User: The target is an SDR family NAD(P)-dependent oxidoreductase from Gammaproteobacteria.

Target sequence: ALACDLADRQSLGALFDEVDSTLAQYNDILTVLVNNAGTGFWAPFADQDLAGLQRDIDLNVTALTTLSHGFINRAHAHGQRSYLMNVASLAGILPTPSYATYSGTKGYVRFFSEILDYELRDSPISVTAACPGVALTPFLDQAGQTVKKQTGIMTSQEVAKRCVDAMYAGKVVYVPGLLNKVAVYTNLLPRRLRGWLLERSMRVSVEARPDASR

Starting binder: MDDDDGPKKVVLFKGKKSKGAILVVASSPSLLLFLKGLAKKFKVIKVMPGADDDEDEEKVRRDDDEDDDDD

Modelled complex:
Amino acid sequence: ALACDLADRQSLGALFDEVDSTLAQYNDILTVLVNNAGTGFWAPFADQDLAGLQRDIDLNVTALTTLSHGFINRAHAHGQRSYLMNVASLAGILPTPSYATYSGTKGYVRFFSEILDYELRDSPISVTAACPGVALTPFLDQAGQTVKKQTGIMTSQEVAKRCVDAMYAGKVVYVPGLLNKVAVYTNLLPRRLRGWLLERSMRVSVEARPDASR
Amino acid sequence: MDDDDGPKKVVLFKGKKSKGAILVVASSPSLLLFLKGLAKKFKVIKVMPGADDDEDEEKVRRDDDEDDDDD
Repeated sequence: ALACDLADRQSLGALFDEVDSTLAQYNDILTVLVNNAGTGFWAPFADQDLAGLQRDIDLNVTALTTLSHGFINRAHAHGQRSYLMNVASLAGILPTPSYATYSGTKGYVRFFSEILDYELRDSPISVTAACPGVALTPFLDQAGQTVKKQTGIMTSQEVAKRCVDAMYAGKVVYVPGLLNKVAVYTNLLPRRLRGWLLERSMRVSVEARPDASR
Repeated sequence: MDDDDGPKKVVLFKGKKSKGAILVVASSPSLLLFLKGLAKKFKVIKVMPGADDDEDEEKVRRDDDEDDDDD
């Protein structure tokens, strides 16, 4: 099977070529694109590998932008009701310490998606920025010790379901989960307090899920 | 806590009764599990593995329970 390196521009062109040829065999059209690619690493900026940061930008920003452009052109060509969901992050709404590049790229995705949805408002294309959270509140941290051993927060499957439902409902910036929606209001706090809270929340989240920082 | 352990894939779904295909880029295991519910109304027609290749397209077409109340 053809491997697709989403961080490589030539592979992205080949991806759409393969999609186009496959759909031609079925006499069908592409009406939904879900851009779920994303990588990142939670650590002080000085401790992060530069090549890795650049790959994160290539994947989270460049590839997503390229695929969105190709999708929108195809949706315009056939004119049918179409949906683009770009998976951002709660970290793309909340400036998250030790997540500078990742949070910045997800901020790009959220902003980019919101702007595109407005531009496309008179077309059959809607754009959704899904902003799932990885943050745990201090209260969930106490329950998080229990959750490492028991179920107590939204599963990734439930998050995916809610985001897809929001896409079909035409939501523009969607934050799944009430606690995550409330967390957005920490943007009203003084910058240093916000930073402290977000950094603490991420540290708890990373310790609960060793690979979650990505 | 679990959902992005496996290799990420690009999956193309086709509606069984109507036009309209869905392309999912970098599908996680959890996103794939949700999309199995869509597979009752949609057919997987292409799987393009990532750098850690999985060449078997049939893995995505597994027979599922009707696990979810699909949209």

Reply: Every structure here is predicted, and every effect on binding is a computed judgment of the modelled interface, not a measurement.

User: What does the swap G37V do in the binder's helix?

Reply: It ranks better and becomes the reference. Glycine makes no steady contact, whereas valine reaches the target's A160, K161 and V164, probably filling a gap with nonpolar surface. The binder also resettles, bringing its L33 against target S156 and its F34 against target V34 and N36.

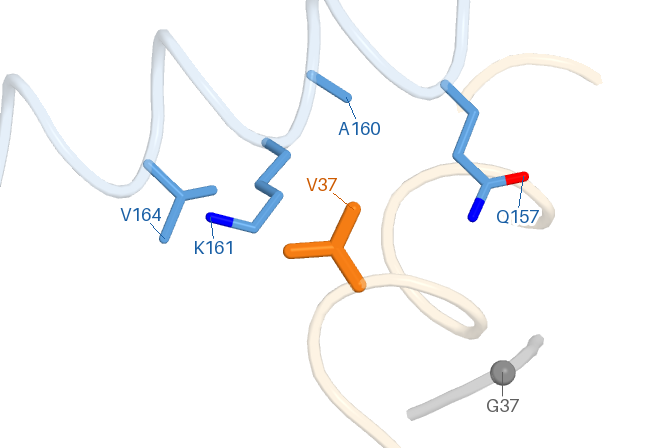
G37V near target Q157, A160, K161 and V164, with the old side chain gray, the new one orange and target residues blue. Each close-up shows one of several predicted models, with close polar atoms joined by dashes; a bond that most other predictions lack is treated as absent in the text.

User: How about K19S, in a binder loop?

Reply: Predicted affinity falls sharply. Lysine hydrogen-bonds to the backbone of target N27 and lies against D28. Serine, probably too short to reach, keeps neither contact, and binder K14 also leaves target Y26.

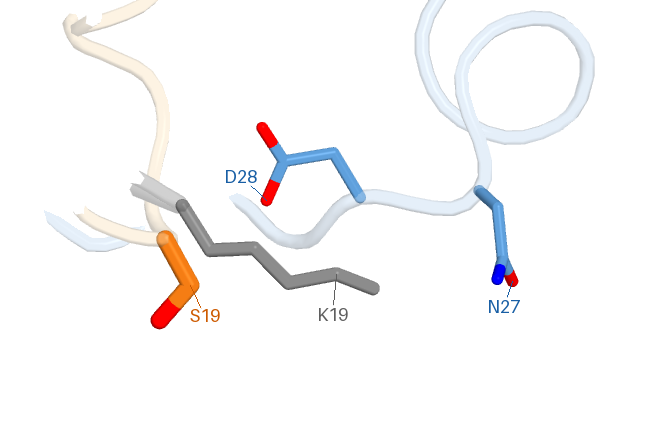
K19S beside target N27 and D28.

User: And L12N, on the binder's first strand?

Reply: That ranks far worse. Leucine rests against V19, T22 and L23 on a target helix, while the asparagine variant cannot be placed reliably. A polar amide likely suits this largely hydrophobic patch poorly.

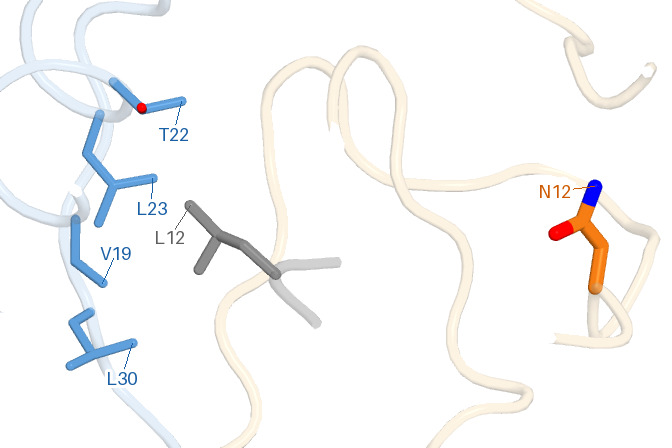
L12N with target V19, T22, L23 and L30.

User: What happens with L33I in the binder's helix?

Reply: Predicted binding is about the same, so the reference stays. The binder moves, but isoleucine touches target S156 and Q157 as leucine does, suggesting that either branching pattern fits.

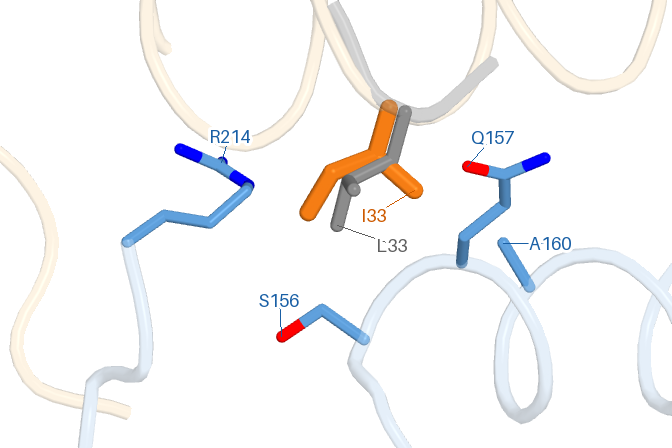
L33I near target S156, Q157, A160 and R214.

User: The next step is V10L, on the first strand.

Reply: The predicted effect is neutral, and the swap is not kept. Both hydrophobic side chains meet target L15. With leucine, the binder shifts and its P49 loses a backbone hydrogen bond to target C4, at no evident net cost.

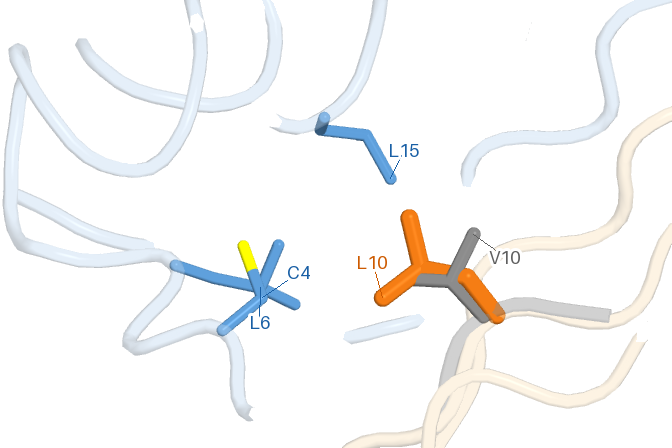
V10L among target C4, L6 and L15.

User: What about K8R, earlier on that strand?

Reply: It ranks about level with the reference, which keeps lysine. Lysine lies against target L6 and A37, and arginine against L6 alone. Both are long and positively charged, and the A37 contact seems dispensable.

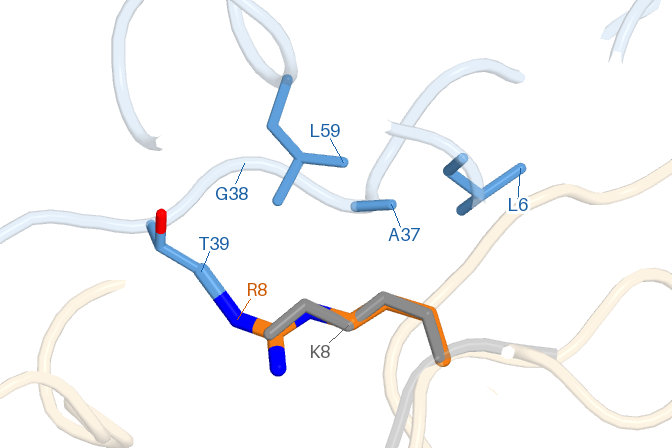
K8R with target L6, A37, G38, T39 and L59.

User: Back at binder position 12, how does L12T fare?

Reply: It is predicted to bind much more weakly. Leucine's contacts with target V19, T22 and L23 give way to an uncertain placement of the binder. Threonine and asparagine are both smaller and more polar than leucine, so the patch probably needs hydrophobic bulk, though size and polarity cannot be separated here.

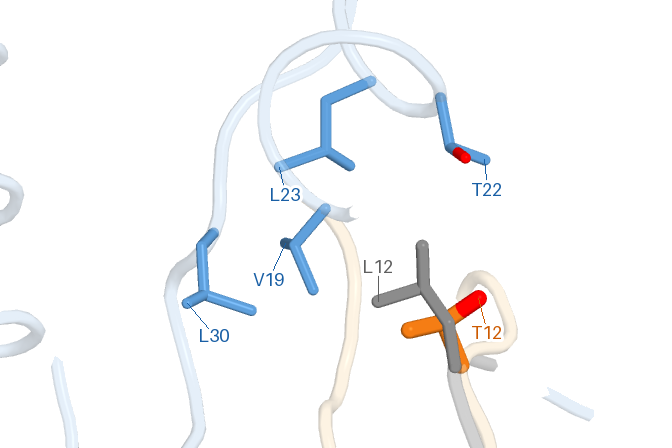
L12T facing target V19, T22, L23 and L30.

User: What does F42H do on the binder's third strand?

Reply: The predicted effect is strongly negative. Either ring only grazes target Y168, so direct contact does not explain it. The binder repositions, and its K14, K19 and A21 lose contacts with target Y26, D28 and L30, respectively. Phenylalanine may support the binder's own fold better than the more polar histidine.

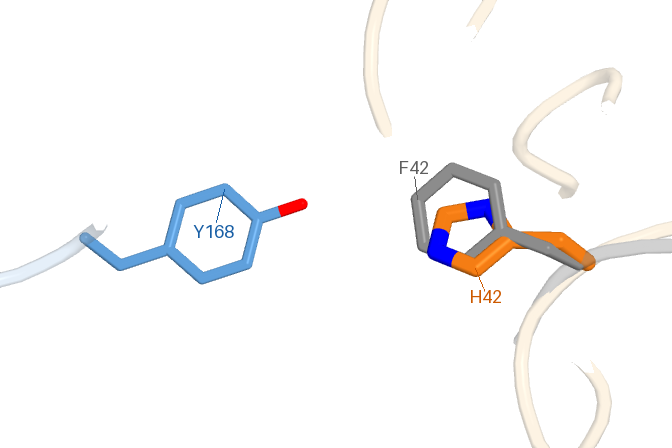
F42H next to target Y168.

User: And K14R, on the first strand?

Reply: Predicted affinity holds steady, and the reference is unchanged. Like lysine, arginine lies along target Y26 and forms a salt bridge with D28. A long side chain with a positive tip appears to serve in either form.

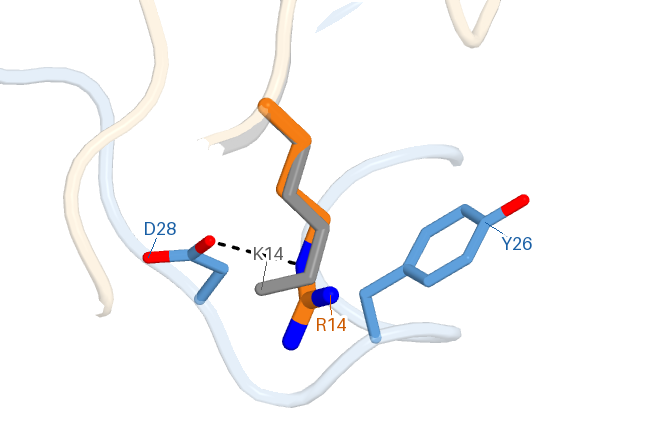
K14R with target Y26 and D28.

User: How does A21L do, on the binder's second strand?

Reply: It ranks far below the reference. Alanine tucks against target L23 and L30 while its backbone bonds to I29, T31 and V32. Leucine keeps those bonds and the L23 contact but trades L30 for D28. Binder L12 also comes away from target V19 and L23, which suggests that the extra bulk pries the surfaces apart.

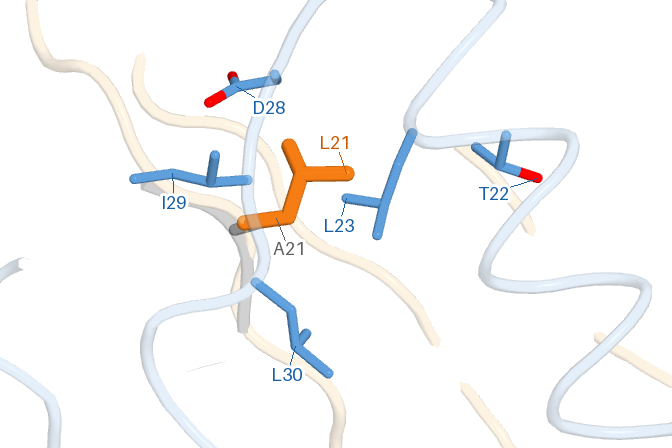
A21L among target T22, L23, D28, I29 and L30.

User: What comes of I45A, on the third strand?

Reply: It is predicted to weaken binding greatly. Isoleucine leans on target Y26, while alanine has no lasting contact. The binder settles differently, gaining contacts with target A1 and L2 but losing those of its K14, K19 and G20 around target Y26 and D28. Isoleucine's bulk may brace that edge of the interface.

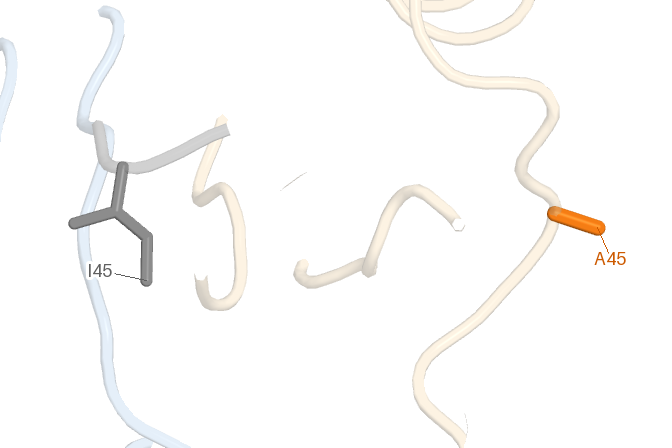
I45A, with the old binder overlaid on the new pose and no target residue close enough to draw.

User: What about D3Y, in the binder's acidic N-terminal tail?

Reply: Predicted affinity falls. Neither residue holds a steady contact with the target, so the cause is unclear. The binder does shift, and its L12, K14 and K19 lose touch with target V19, Y26 and D28, respectively.

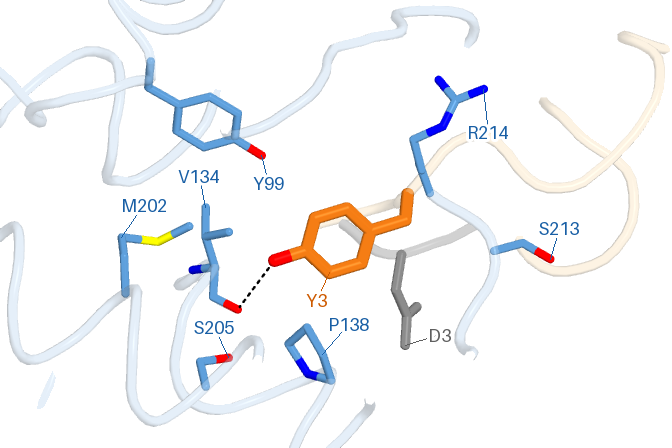
D3Y with target Y99, V134, P138, M202, S205, S213 and R214.

User: And G20P, in the loop before the second strand?

Reply: The design ranks far worse. Glycine's backbone hydrogen-bonds to target D28, but with proline no dependable binding arrangement emerges. Proline lacks a backbone NH and restricts the chain's angles, either of which could disrupt this approach to the target.

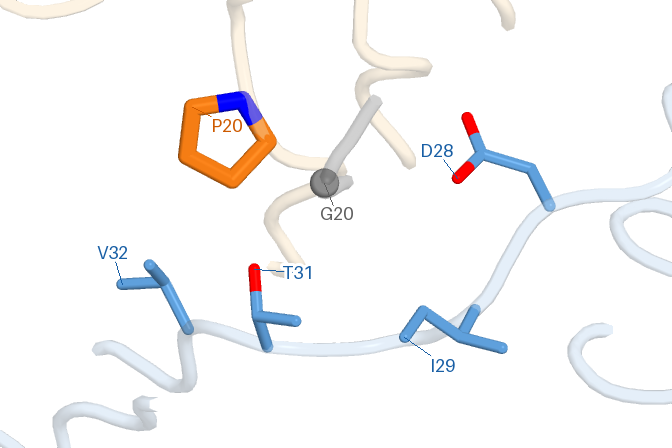
G20P near target D28, I29, T31 and V32.

User: What does V24A do within the second strand?

Reply: Predicted affinity drops steeply. Valine sits against target V34, which alanine only brushes, and binder K36 loses target Q157 as the binder moves. The swap probably costs both hydrophobic contact and valine's preference for a strand conformation.

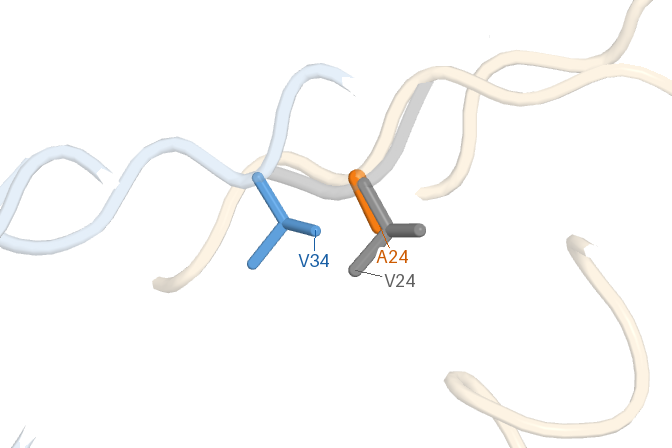
V24A opposite target V34.

User: How about A26N, further along that strand?

Reply: The predicted effect is negative. Alanine touches target N36, and asparagine keeps that contact and adds a hydrogen bond. Binder S27 gains contacts with target A37 and G38, while binder K8 loses target L6. The new bond may not repay the cost of shedding water and rearranging the interface.

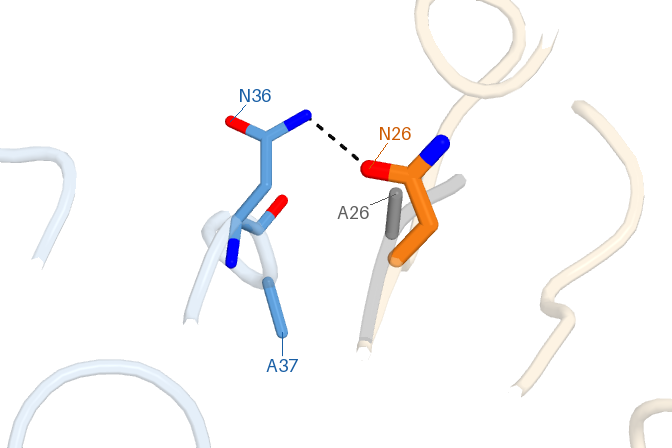
A26N beside target N36 and A37.

User: Returning to the tail, what does D3Q do?

Reply: It ranks about the same and is not carried forward. Glutamine, like aspartate, makes no steady target contact. The negative charge thus seems unnecessary, and tyrosine's result more likely reflects its bulky ring than the lost charge.

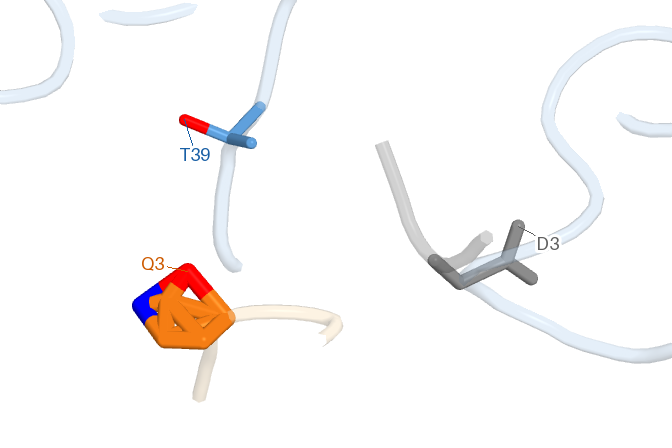
D3Q near target T39, with the old binder overlaid on the new pose.

User: And M48W, on the third strand?

Reply: It is predicted to bind more tightly and becomes the reference. Methionine touches target L15 and E18. Tryptophan keeps both, reaches V19 and hydrogen-bonds to E18, so its broad ring and NH plausibly suit this partly greasy, partly acidic surface. As the binder adjusts, its L12 gives up target V19 and its K46 gains target T22.

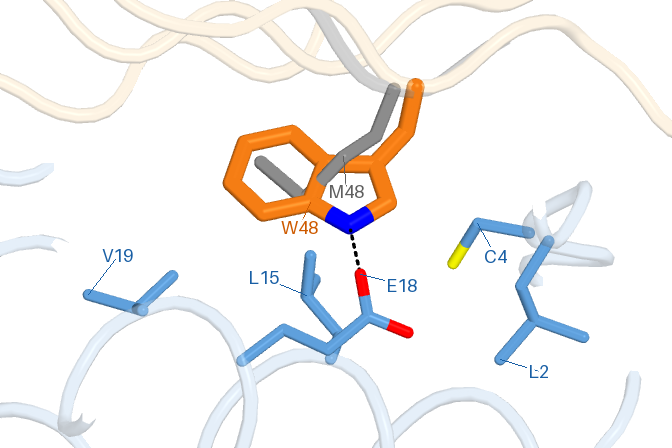
M48W with target L2, C4, L15, E18 and V19.

User: Which design is best overall?

Reply: The one carrying G37V and M48W, which ranks far better than the start and has a confidently predicted interface.

Final binder: MDDDDGPKKVVLFKGKKSKGAILVVASSPSLLLFLKVLAKKFKVIKVWPGADDDEDEEKVRRDDDEDDDDD

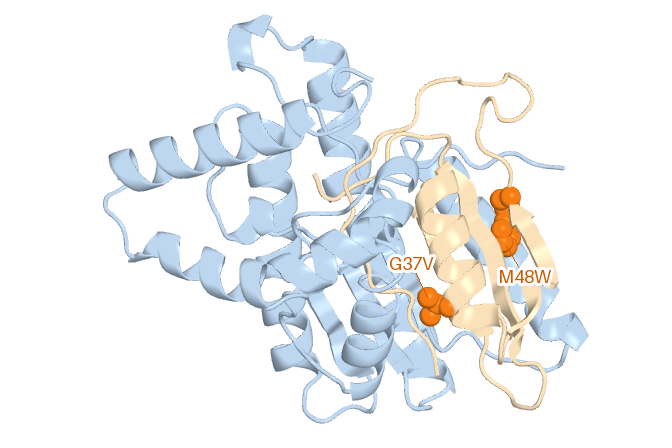
The whole final complex, with the target pale blue, the binder pale orange and the side chains that differ from the start as orange spheres.

User: What does this target want from a binder?

Reply: The predictions favor a binder strand that pairs with the target's own, with binder A21, L23 and V25 making backbone hydrogen bonds along target I29 to N36. On that strand, they favor small side chains at 21 and 26 and a branched hydrophobic one at 24.

Around it, they favor nonpolar bulk: binder L12 against target T22 and L23, I45 against Y26, V37 against A160, K161 and V164, and W48 over L15 and V19 with a hydrogen bond to E18. Near target D28, they prefer lysine or arginine at binder 14, lysine at 19 and glycine at 20. Binder positions 8, 10 and 33 tolerate the conservative swaps tried.

The changes to avoid, by these predictions, are smaller polar residues at binder 12 or 19, trimming 24 or 45 to alanine, leucine at 21, asparagine at 26 and proline at 20. Histidine at 42 and tyrosine at 3 are also disfavored, even though those positions have little or no contact with the target.